Client: The target is an insect mitochondrial glutaredoxin-2, with this sequence: MSSKKLDLVKKLIESDFVVIFSKTFCPHCNVTKNIFEDIDQNFTAIELDRRKDCEEIQKVLKRITGARTVPRVFVNGVFIGGASDVKELYENGDLLKYLNNYNRT

Its site combines several helices, a short strand and nearby loops. The starting binder is an antibody Fv: VH: EVQLVQSGAEVKKPGESLKISCQAFGYEFYLHPTEWIRQMPGQGLEWIGLINAFLDRINYNENFKGQATLSADKSSSTAYLQWSSLKASDTAMYFCARTNGSLGYAQILDYWGQGTMVTVSS VL: DVVMTQTPLSLPVTPGEPASISCTSGQSLPEDKPSGNLHWYLQKPGQSPKLLIYKVSNRFSGVPDRFSGSGSGTDFTLKISRVEAEDVGVYFCSQALPSRLTFGQGTKLEIK

Co-folded model of the target and the binder:
């Protein structure tokens, strides 16, 4: 595993408050984006299927998060889960609480 | 297998400083946050803070800012807790723990160190 | 900050009988909902805490199926269907917000 790809993924995670590693055709990714849009939260989507280094990035994501599947969602650099995790947070009302705690500090 | 090994028990006097180590084995230490928790004798668990060496982020419980300092050494896969100007009330068992990112969102602590007993007495 | 209240604080149990431990979250804003980020740990005598249940109801690897977690709203429950001698220890619930982790005060389970 190249340290250059590890550094790249770190920079991508740090590029916005909410970063979603995504594929343009993925229904779960689209559901996740819609959740953030519903609560008026801006995000940056990294569309892996449009990158030549897709496979290498997914390998790094597997090392960091335990899975290579999309979406992989980061808030203020913290991995918060995939689609089912974000949906759970949203349905329980915890997603806004989670986001607001970062905005306080 | 995943294991966190902490430095040995310490006996300190009030006003002295403390540095506890937590060495990680069996996983990519740098890529997973390390958290610190203390337990005063006969009491519950109290979160001190976390360090994410991959993202260069440290978060502290407000109650321990100015007292606790977290650091990490990637080359030795070791996290450190430093505590300045110990008081008798800082007598506690100090634990490090790993956050398991693969179990979902933050602060699920799947593996814990064995603990470091720190006794502060005059 | 979220306050996690456990009941009972002391739970003597006869082996083979069921046990139930409650964890209640408080001090939420009116629009806040309880977190599905609710976990359970067991600290056996002389040992470090170990993860038991994560995200309300998921058993961690190696945890016997006699342990189950449930809950919604502000109230969460850990159940042991048949208590065994090895289940003795202090049970803690925990709840996490971003970069903040809180624990209940603990429930000491003992054999009668």
């Amino acid at each position: 595993m190249s340290s250059k790809k590890l550094d790249l993924v770190k920079k991508l995670i740090e590029s916005d408050f909410v970063v979603i590693f995504s594929k343009t055709f993925c229904p779960h990714c689209n559901v996740t984006k819609n959740i953030f849009e519903d609560i008026d939260q801006n995000f940056t989507a990294i569309e892996l299927d449009r990158r030549k280094d897709c496979e290498e990035i997914q390998k790094v994501l597997k090392r960091i998060t335990g899975a290579r599947t999309v979406p992989r969602v980061f808030v203020n650099g913290v991995f918060i889960g995939g689609a089912s995790d974000v949906k759970e947070l949203y349905e329980n009302g915890d997603l806004l609480k989670y986001l607001n705690n970062y905005n306080r500090t | 297998e995943v294991q966190l090994v902490q430095s040995g028990a310490e006996v300190k006097k009030p006003g002295e400083s403390l540095k506890i180590s937590c060495q990680a084995f069996g996983y990519e230490f740098y890529l997973h946050p390390t958290e610190w928790i203390r337990q005063m004798p006969g009491q519950g668990l109290e979160w001190i803070g976390l360090i994410n060496a991959f993202l260069d982020r440290i978060n502290y419980n407000e109650n321990f800012k100015g007292q606790a300092t977290l650091s990490a050494d990637k080359s030795s896969s070791t996290a450190y807790l430093q505590w300045s100007s110990l008081k008798a009330s800082d007598t506690a068992m100090y634990f490090c723990a790993r956050t398991n990112g693969s179990l979902g969102y933050a602060q699920i602590l799947d593996y814990w160190g064995q603990g470091t007993m720190v006794t502060v007495s005059s | 900050d979220v306050v996690m209240t456990q009941t009972p604080l002391s739970l003597p149990v006869t082996p083979g009988e069921p046990a139930s431990i409650s964890c209640t979250s408080g001090q939420s804003l009116p629009e806040d909902k309880p977190s599905g980020n609710l976990h359970w740990y067991l600290q056996k005598p002389g040992q470090s805490p170990k993860l038991l249940i994560y995200k309300v109801s998921n058993r961690f690897s190696g945890v016997p199926d006699r342990f189950s977690g449930s809950g919604s709203g502000t109230d969460f429950t850990l159940k042991i269907s048949r208590v065994e001698a090895e289940d003795v220890g202090v049970y803690f619930c925990s709840q996490a917000l971003p970069s903040r982790l809180t624990f209940g005060q603990g429930t000491k389970l003992e054999i009668k």

Consultant: I number each chain sequentially, without an antibody numbering scheme. Binder residues are marked heavy or light, and unmarked residues belong to the target. All the structures and outcomes here are computed predictions, with no laboratory measurement behind them.

Client: The first step is light P98R. That CDR-L3 proline rests against Y98, N101 and Y102. What happens?

Consultant: Predicted binding is reduced relative to the start, and the variant has no reliable placement on the target. A long, charged arginine probably fits this aromatic patch less well than a compact ring.

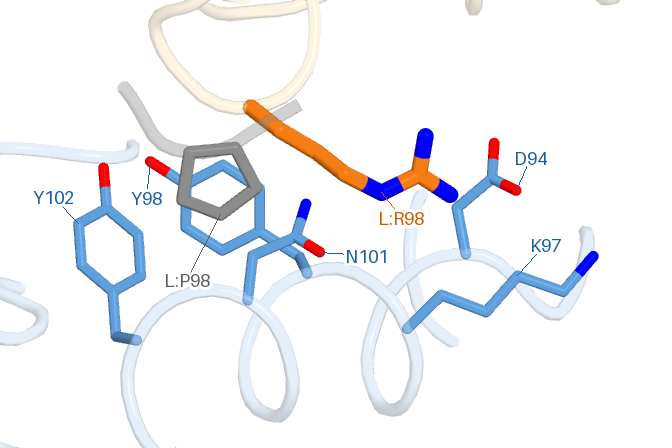
Light P98R is shown near D94, K97, Y98, N101 and Y102, with the old side chain gray, the new one orange and target residues blue. Only one of the repeated predictions is pictured each time, with dashes for its possible hydrogen bonds; some don't hold up in repeat predictions, and the text doesn't count them.

Client: What about light N37Q, in CDR-L1? The asparagine has no consistent target contact.

Consultant: It scores below the start. The binding geometry becomes uncertain, and the contacts do not explain why.

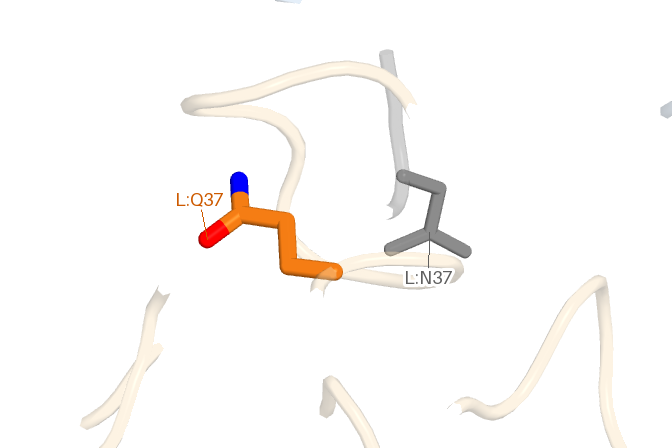
Light N37Q is shown with no target residue close enough to draw.

Client: Heavy D56W replaces a CDR-H2 aspartate that forms a salt bridge with K10.

Consultant: That swap is expected to reduce affinity. No dependable complex emerges, plausibly because tryptophan cannot supply the negative charge that pairs with the lysine.

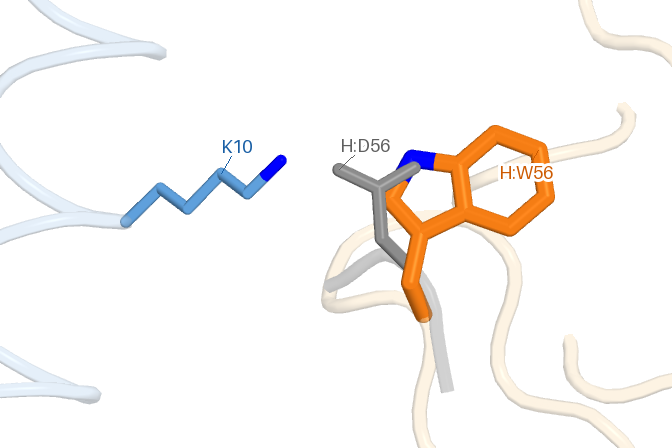
Heavy D56W is shown beside K10.

Client: And heavy Y105E? This CDR-H3 tyrosine lies against I80, D85 and L89.

Consultant: The predicted effect is negative, with the binder's position unresolved. Glutamate likely gives up hydrophobic packing while bringing a like charge close to D85.

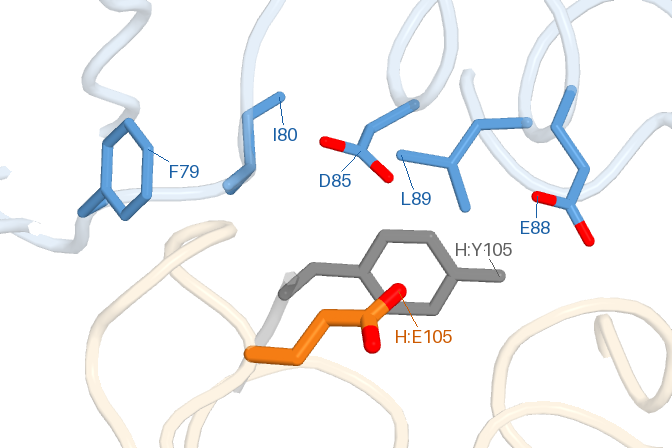
Heavy Y105E is overlaid on the earlier pose, near F79, I80, D85, E88 and L89.

Client: Next come heavy L31F, F54L, R57Y and Y105S together. In order, the old residues touch L6 and R63; L6, K10 and I64; N76; and I80, D85 and L89.

Consultant: The combination scores below the start and cannot be placed with confidence. Losing two aromatic contacts may be responsible, but no single swap can be blamed.

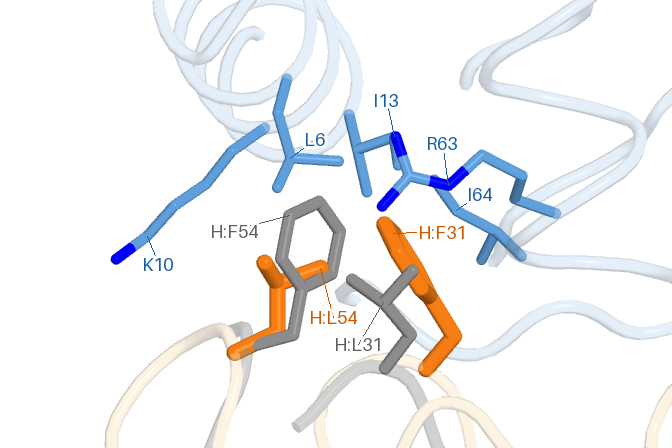
Heavy F54L and L31F are overlaid on the earlier pose, near L6, K10, I13, R63 and I64.

Client: Another step combines heavy F54D, S102T and Y105I with light K55H. Besides those same two aromatics, it changes a serine that touches G66 and shares a backbone hydrogen bond with T65, and a lysine paired with D85.

Consultant: Predicted binding is reduced, and no trustworthy contacts can be read. Removing both rings and a salt bridge may be too costly. The start remains the current lead.

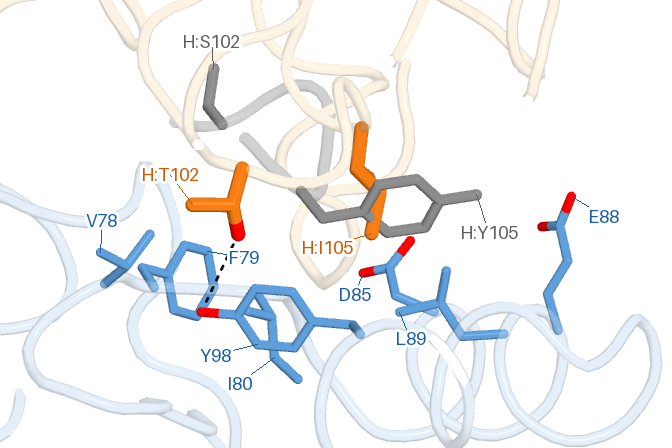
Heavy Y105I and S102T are shown with V78, F79, I80, D85, E88, L89 and Y98.

Client: How does light D32Y fare? The CDR-L1 aspartate only grazes K97.

Consultant: It is expected to enhance affinity and becomes the current lead. The tyrosine merely brushes N101, while heavy Y105 gains a backbone hydrogen bond with F79 and loses its packing against D85. The local contacts explain little, so the benefit may come from a shift in how the binder sits.

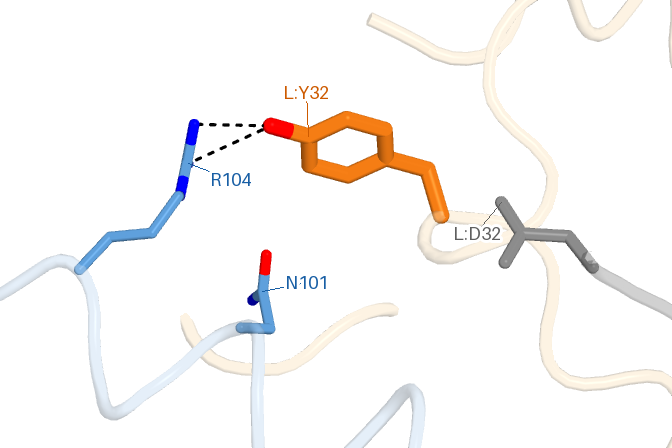
Light D32Y is shown near N101 and R104, with the old binder overlaid on the new pose.

Client: On that lead, consider heavy E28D and G104H with light P30H and S99G. The glutamate pairs with R63. The glycine skims V78 and F79, the proline K97, and the serine Y102.

Consultant: This scores below the current lead. Heavy D28 keeps the salt bridge, and heavy H104 meets F79 and hydrogen-bonds to the I64 backbone. Light H30 makes a backbone hydrogen bond to R104, and light G99 still skims Y102. These contacts leave the decline unexplained.

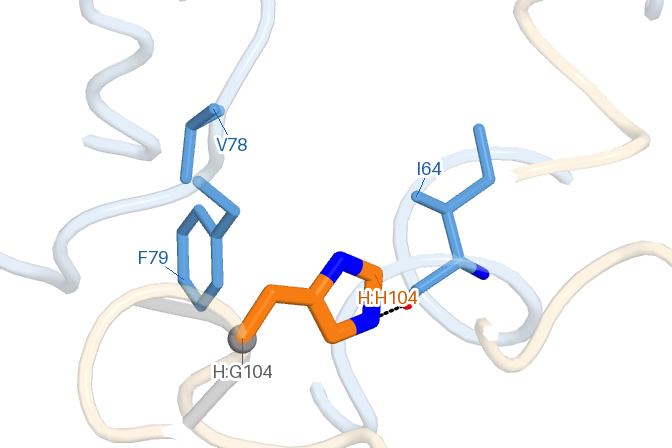
Heavy G104H is shown with I64, V78 and F79.

Client: What about heavy F54I alone? The CDR-H2 phenylalanine sits against L6, K10 and I64, with a backbone hydrogen bond to K10.

Consultant: Predicted binding is sharply reduced, with no clear docking arrangement. Designs containing leucine or aspartate here also fall behind, which suggests that the broad, flat ring matters beyond simple hydrophobicity.

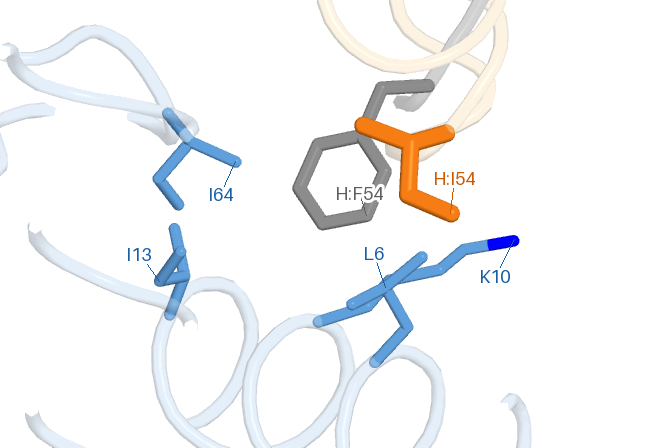
Heavy F54I is shown among L6, K10, I13 and I64.

Client: Then heavy Y105L. The tyrosine now contacts I80, L89 and Y98, alongside its backbone bond with F79.

Consultant: The modelled interface deteriorates. Leucine keeps I80 and Y98 but loses L89 and the F79 bond, although heavy L31 gains packing against I64 and heavy S102 against G66. The smaller side chain probably cannot span the patch as tyrosine does.

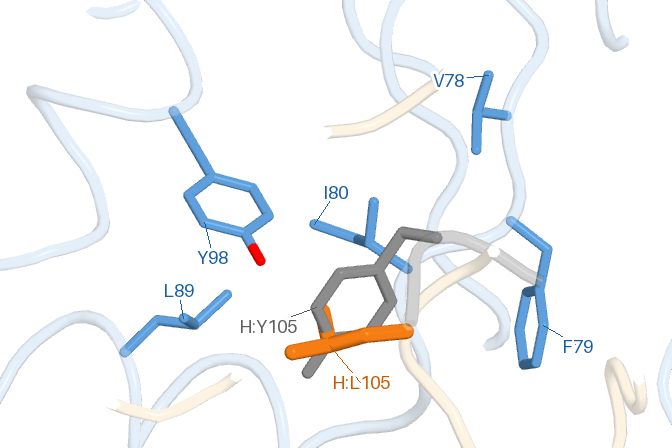
Heavy Y105L is shown with V78, F79, I80, L89 and Y98.

Client: Heavy D56M revisits the aspartate paired with K10. What is the prediction?

Consultant: The predicted effect is strongly negative, and the binder's placement is unreliable. Both methionine and tryptophan remove the charge, pointing to the salt bridge as the likely requirement.

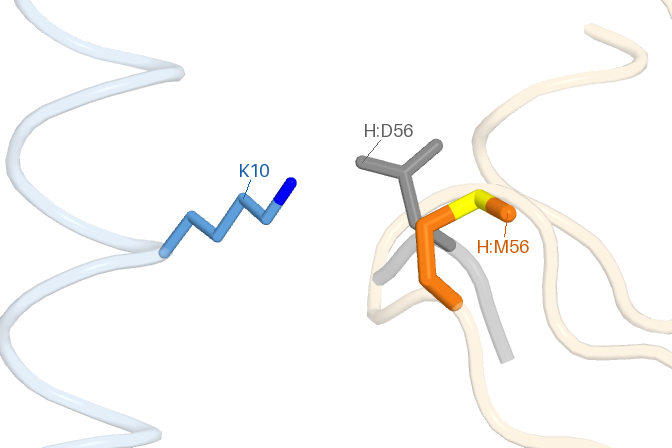
Heavy D56M is shown next to K10.

Client: Now take heavy Q107Y with light P30A, Y32L and P98G. The glutamine has no stable contact, light P30 and Y32 brush K97 and N101 respectively, and light P98 meets Y98, N101 and Y102.

Consultant: Together they are expected to reduce affinity, and the complex is poorly defined. Losing the light P98 ring could contribute, as with arginine there, but this step does not isolate it.

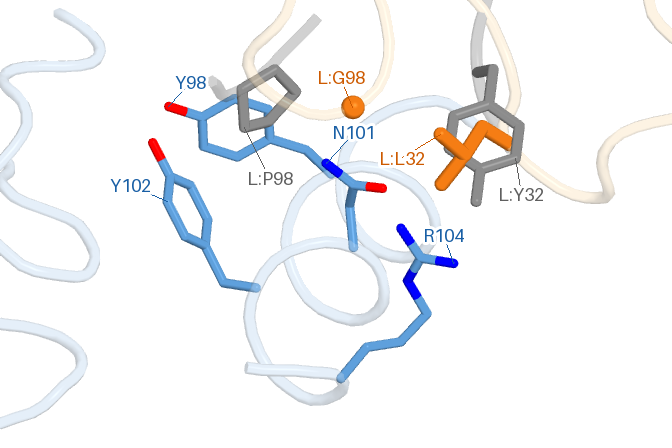
Light Y32L and P98G are overlaid on the earlier pose, near Y98, N101, Y102 and R104.

Client: What of heavy Y30D, L31H and Y105L with light P34D? Heavy Y30 touches L6 and hydrogen-bonds to R63, which heavy L31 also contacts. Heavy Y105 engages F79, I80, L89 and Y98, and light P34 grazes D94.

Consultant: That design scores far below the current lead, without a credible binding geometry. It may suffer from lost packing at several places and from an acid placed near D94.

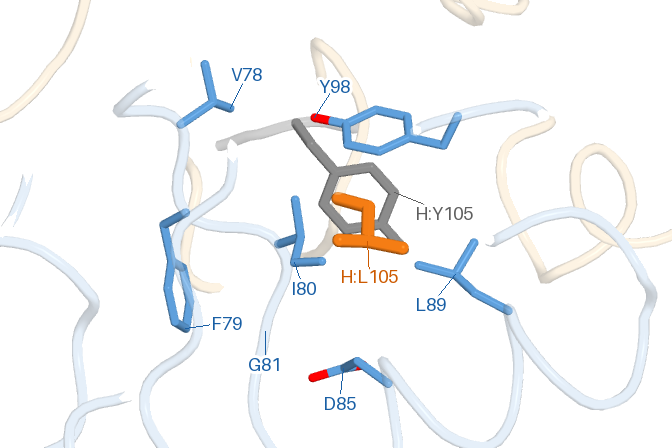
Heavy Y105L is overlaid on the earlier pose, near V78, F79, I80, G81, D85, L89 and Y98.

Client: Next are heavy L31F, S102K and L103S with light P34L. Heavy L31 lies against R63. The others make only glancing contacts: heavy S102 with T65, G66 and F79, heavy L103 with D85, and light P34 with D94.

Consultant: Predicted binding is greatly improved, and all four swaps enter the current lead. Heavy F31 covers L6, R63 and I64, heavy K102 lies along T65 and G66, and heavy S103 has no lasting contact. Light L34 nestles against D94, K97 and Y98. Nearby, light Y32 gains packing against N100 and a backbone hydrogen bond to N101, and light K33 a backbone bond to K97. Fuller packing by both chains is a plausible cause, though the credit cannot be divided.

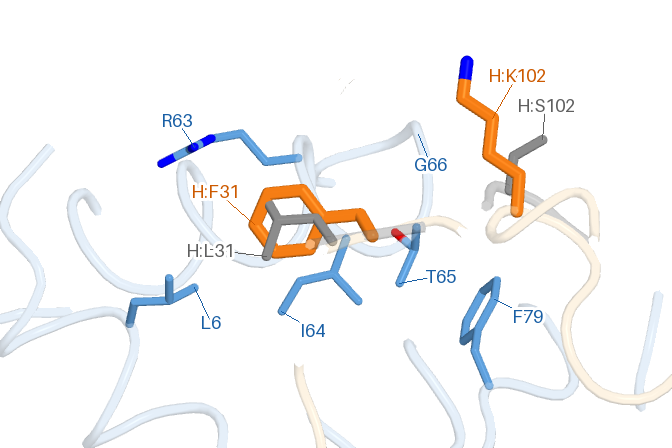
Heavy L31F and S102K are shown with L6, R63, I64, T65, G66 and F79.

Client: From there, consider heavy F31Y, G101L and G104T with light P30E. The phenylalanine covers L6, R63 and I64. Heavy G101 skims I64 and F79, heavy G104 skims V78 and F79, and the proline grazes K97.

Consultant: The modelled interface deteriorates severely. Heavy Y31 and light E30 keep the same neighbours, heavy L101 meets I64 and T65, and heavy T104 hydrogen-bonds to the F79 backbone. However, heavy F54 loses its bond to K10, heavy L55 its packing against E14, and heavy K102 its packing against G66. Enlarging the glycines may disturb the fit elsewhere.

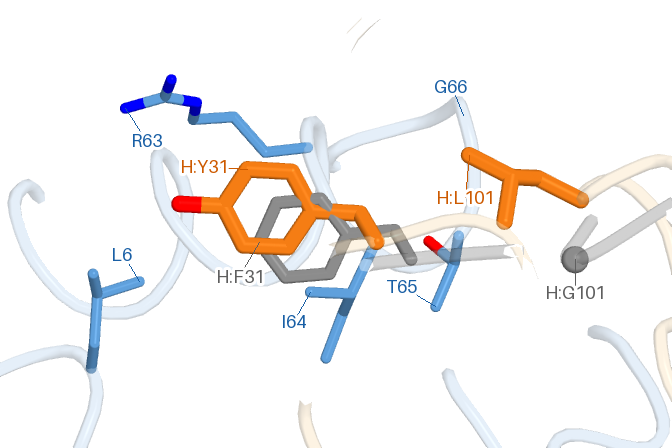
Heavy F31Y and G101L are shown with L6, R63, I64, T65 and G66.

Client: How about heavy E28Y and F31E with light S35L and N37I? The glutamate pairs with R63, the phenylalanine touches L6, R63 and I64, the serine hydrogen-bonds to D94, and the asparagine brushes Y98.

Consultant: These are expected to reduce affinity greatly, and no convincing complex is predicted. The likely cost is the joint removal of a salt bridge, aromatic packing and a hydrogen-bonding hydroxyl.

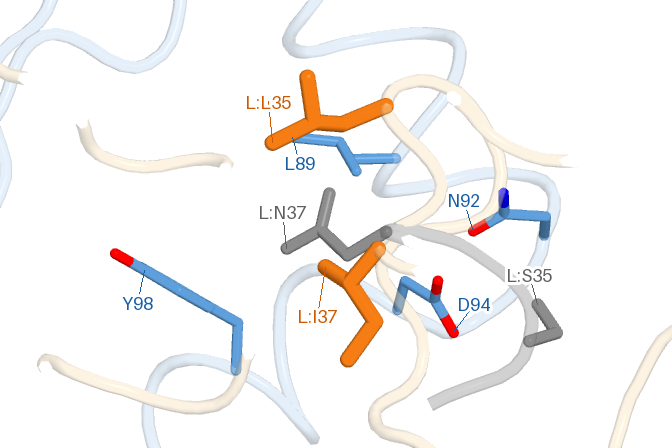
Light S35L and N37I are overlaid on the earlier pose, near L89, N92, D94 and Y98.

Client: Heavy Q107F changes the CDR-H3 glutamine that has no regular partner on the target.

Consultant: The predicted effect is positive, so this swap joins the current lead. The ring settles against V78 and Y98. Heavy Y105 moves its backbone bond from F79 to I80, packs against D85 and hydrogen-bonds to E88, while light Y32 loses its N100 packing and N101 bond. Phenylalanine probably covers hydrophobic surface that glutamine leaves unused. The earlier tyrosine here comes with other swaps, so it is no fair comparison.

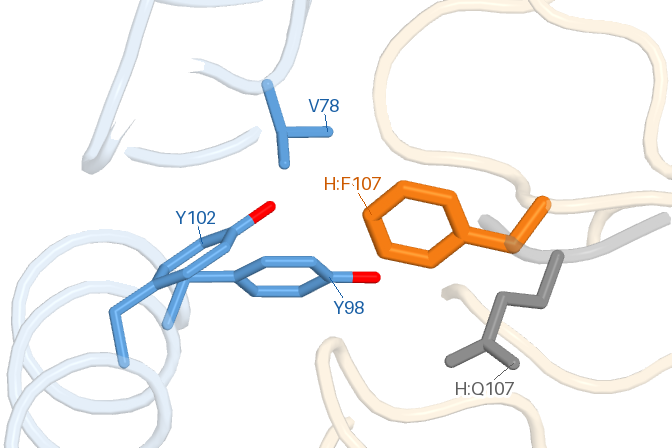
Heavy Q107F is shown with V78, Y98 and Y102.

Client: And heavy R57Y alone? That CDR-H2 arginine now hydrogen-bonds to the N76 backbone.

Consultant: It scores far below the current lead, with its position on the target in doubt. Tyrosine presumably cannot match arginine's flexible reach toward that loop.

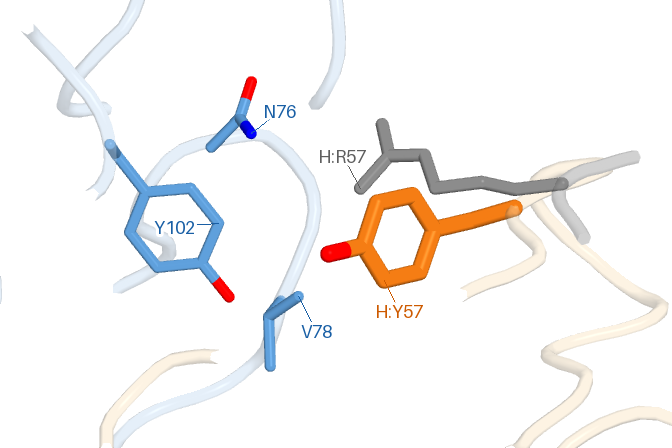
Heavy R57Y is shown near N76, V78 and Y102.

Client: Which design is best overall?

Consultant: The one carrying heavy L31F, S102K, L103S and Q107F with light D32Y and P34L. It scores far above the start, and its interface is predicted with confidence. Its sequence is: VH: EVQLVQSGAEVKKPGESLKISCQAFGYEFYFHPTEWIRQMPGQGLEWIGLINAFLDRINYNENFKGQATLSADKSSSTAYLQWSSLKASDTAMYFCARTNGKSGYAFILDYWGQGTMVTVSS VL: DVVMTQTPLSLPVTPGEPASISCTSGQSLPEYKLSGNLHWYLQKPGQSPKLLIYKVSNRFSGVPDRFSGSGSGTDFTLKISRVEAEDVGVYFCSQALPSRLTFGQGTKLEIK

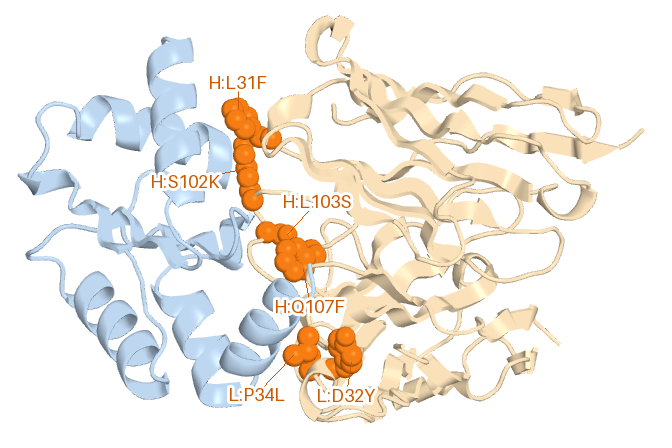
The final complex is shown with the target pale blue, the binder pale orange and side chains that differ from the start as orange spheres.

Client: So what does this target want from a binder?

Consultant: The predictions favor aromatic rings on two patches. Heavy F31 and F54 cover the region around L6, I13 and I64, while heavy Y105 and F107 cover V78, I80, L89 and Y98. Nonpolar light L34 and P98 add packing around Y98. Single swaps support heavy F54, Y105 and F107 and light P98, whereas heavy F31, heavy K102 and light L34 are supported only as part of a group.

Around that packing, the predictions favor matched polar partners: an acid at heavy 56 for K10, and arginine at heavy 57 for the N76 backbone. Heavy E28 pairing with R63 and light S35 bonding to D94 fit this picture, though neither is tested alone. The predictions argue against shrinking the aromatics, removing those polar partners and, more tentatively, enlarging heavy G101 or G104, even when that adds contacts.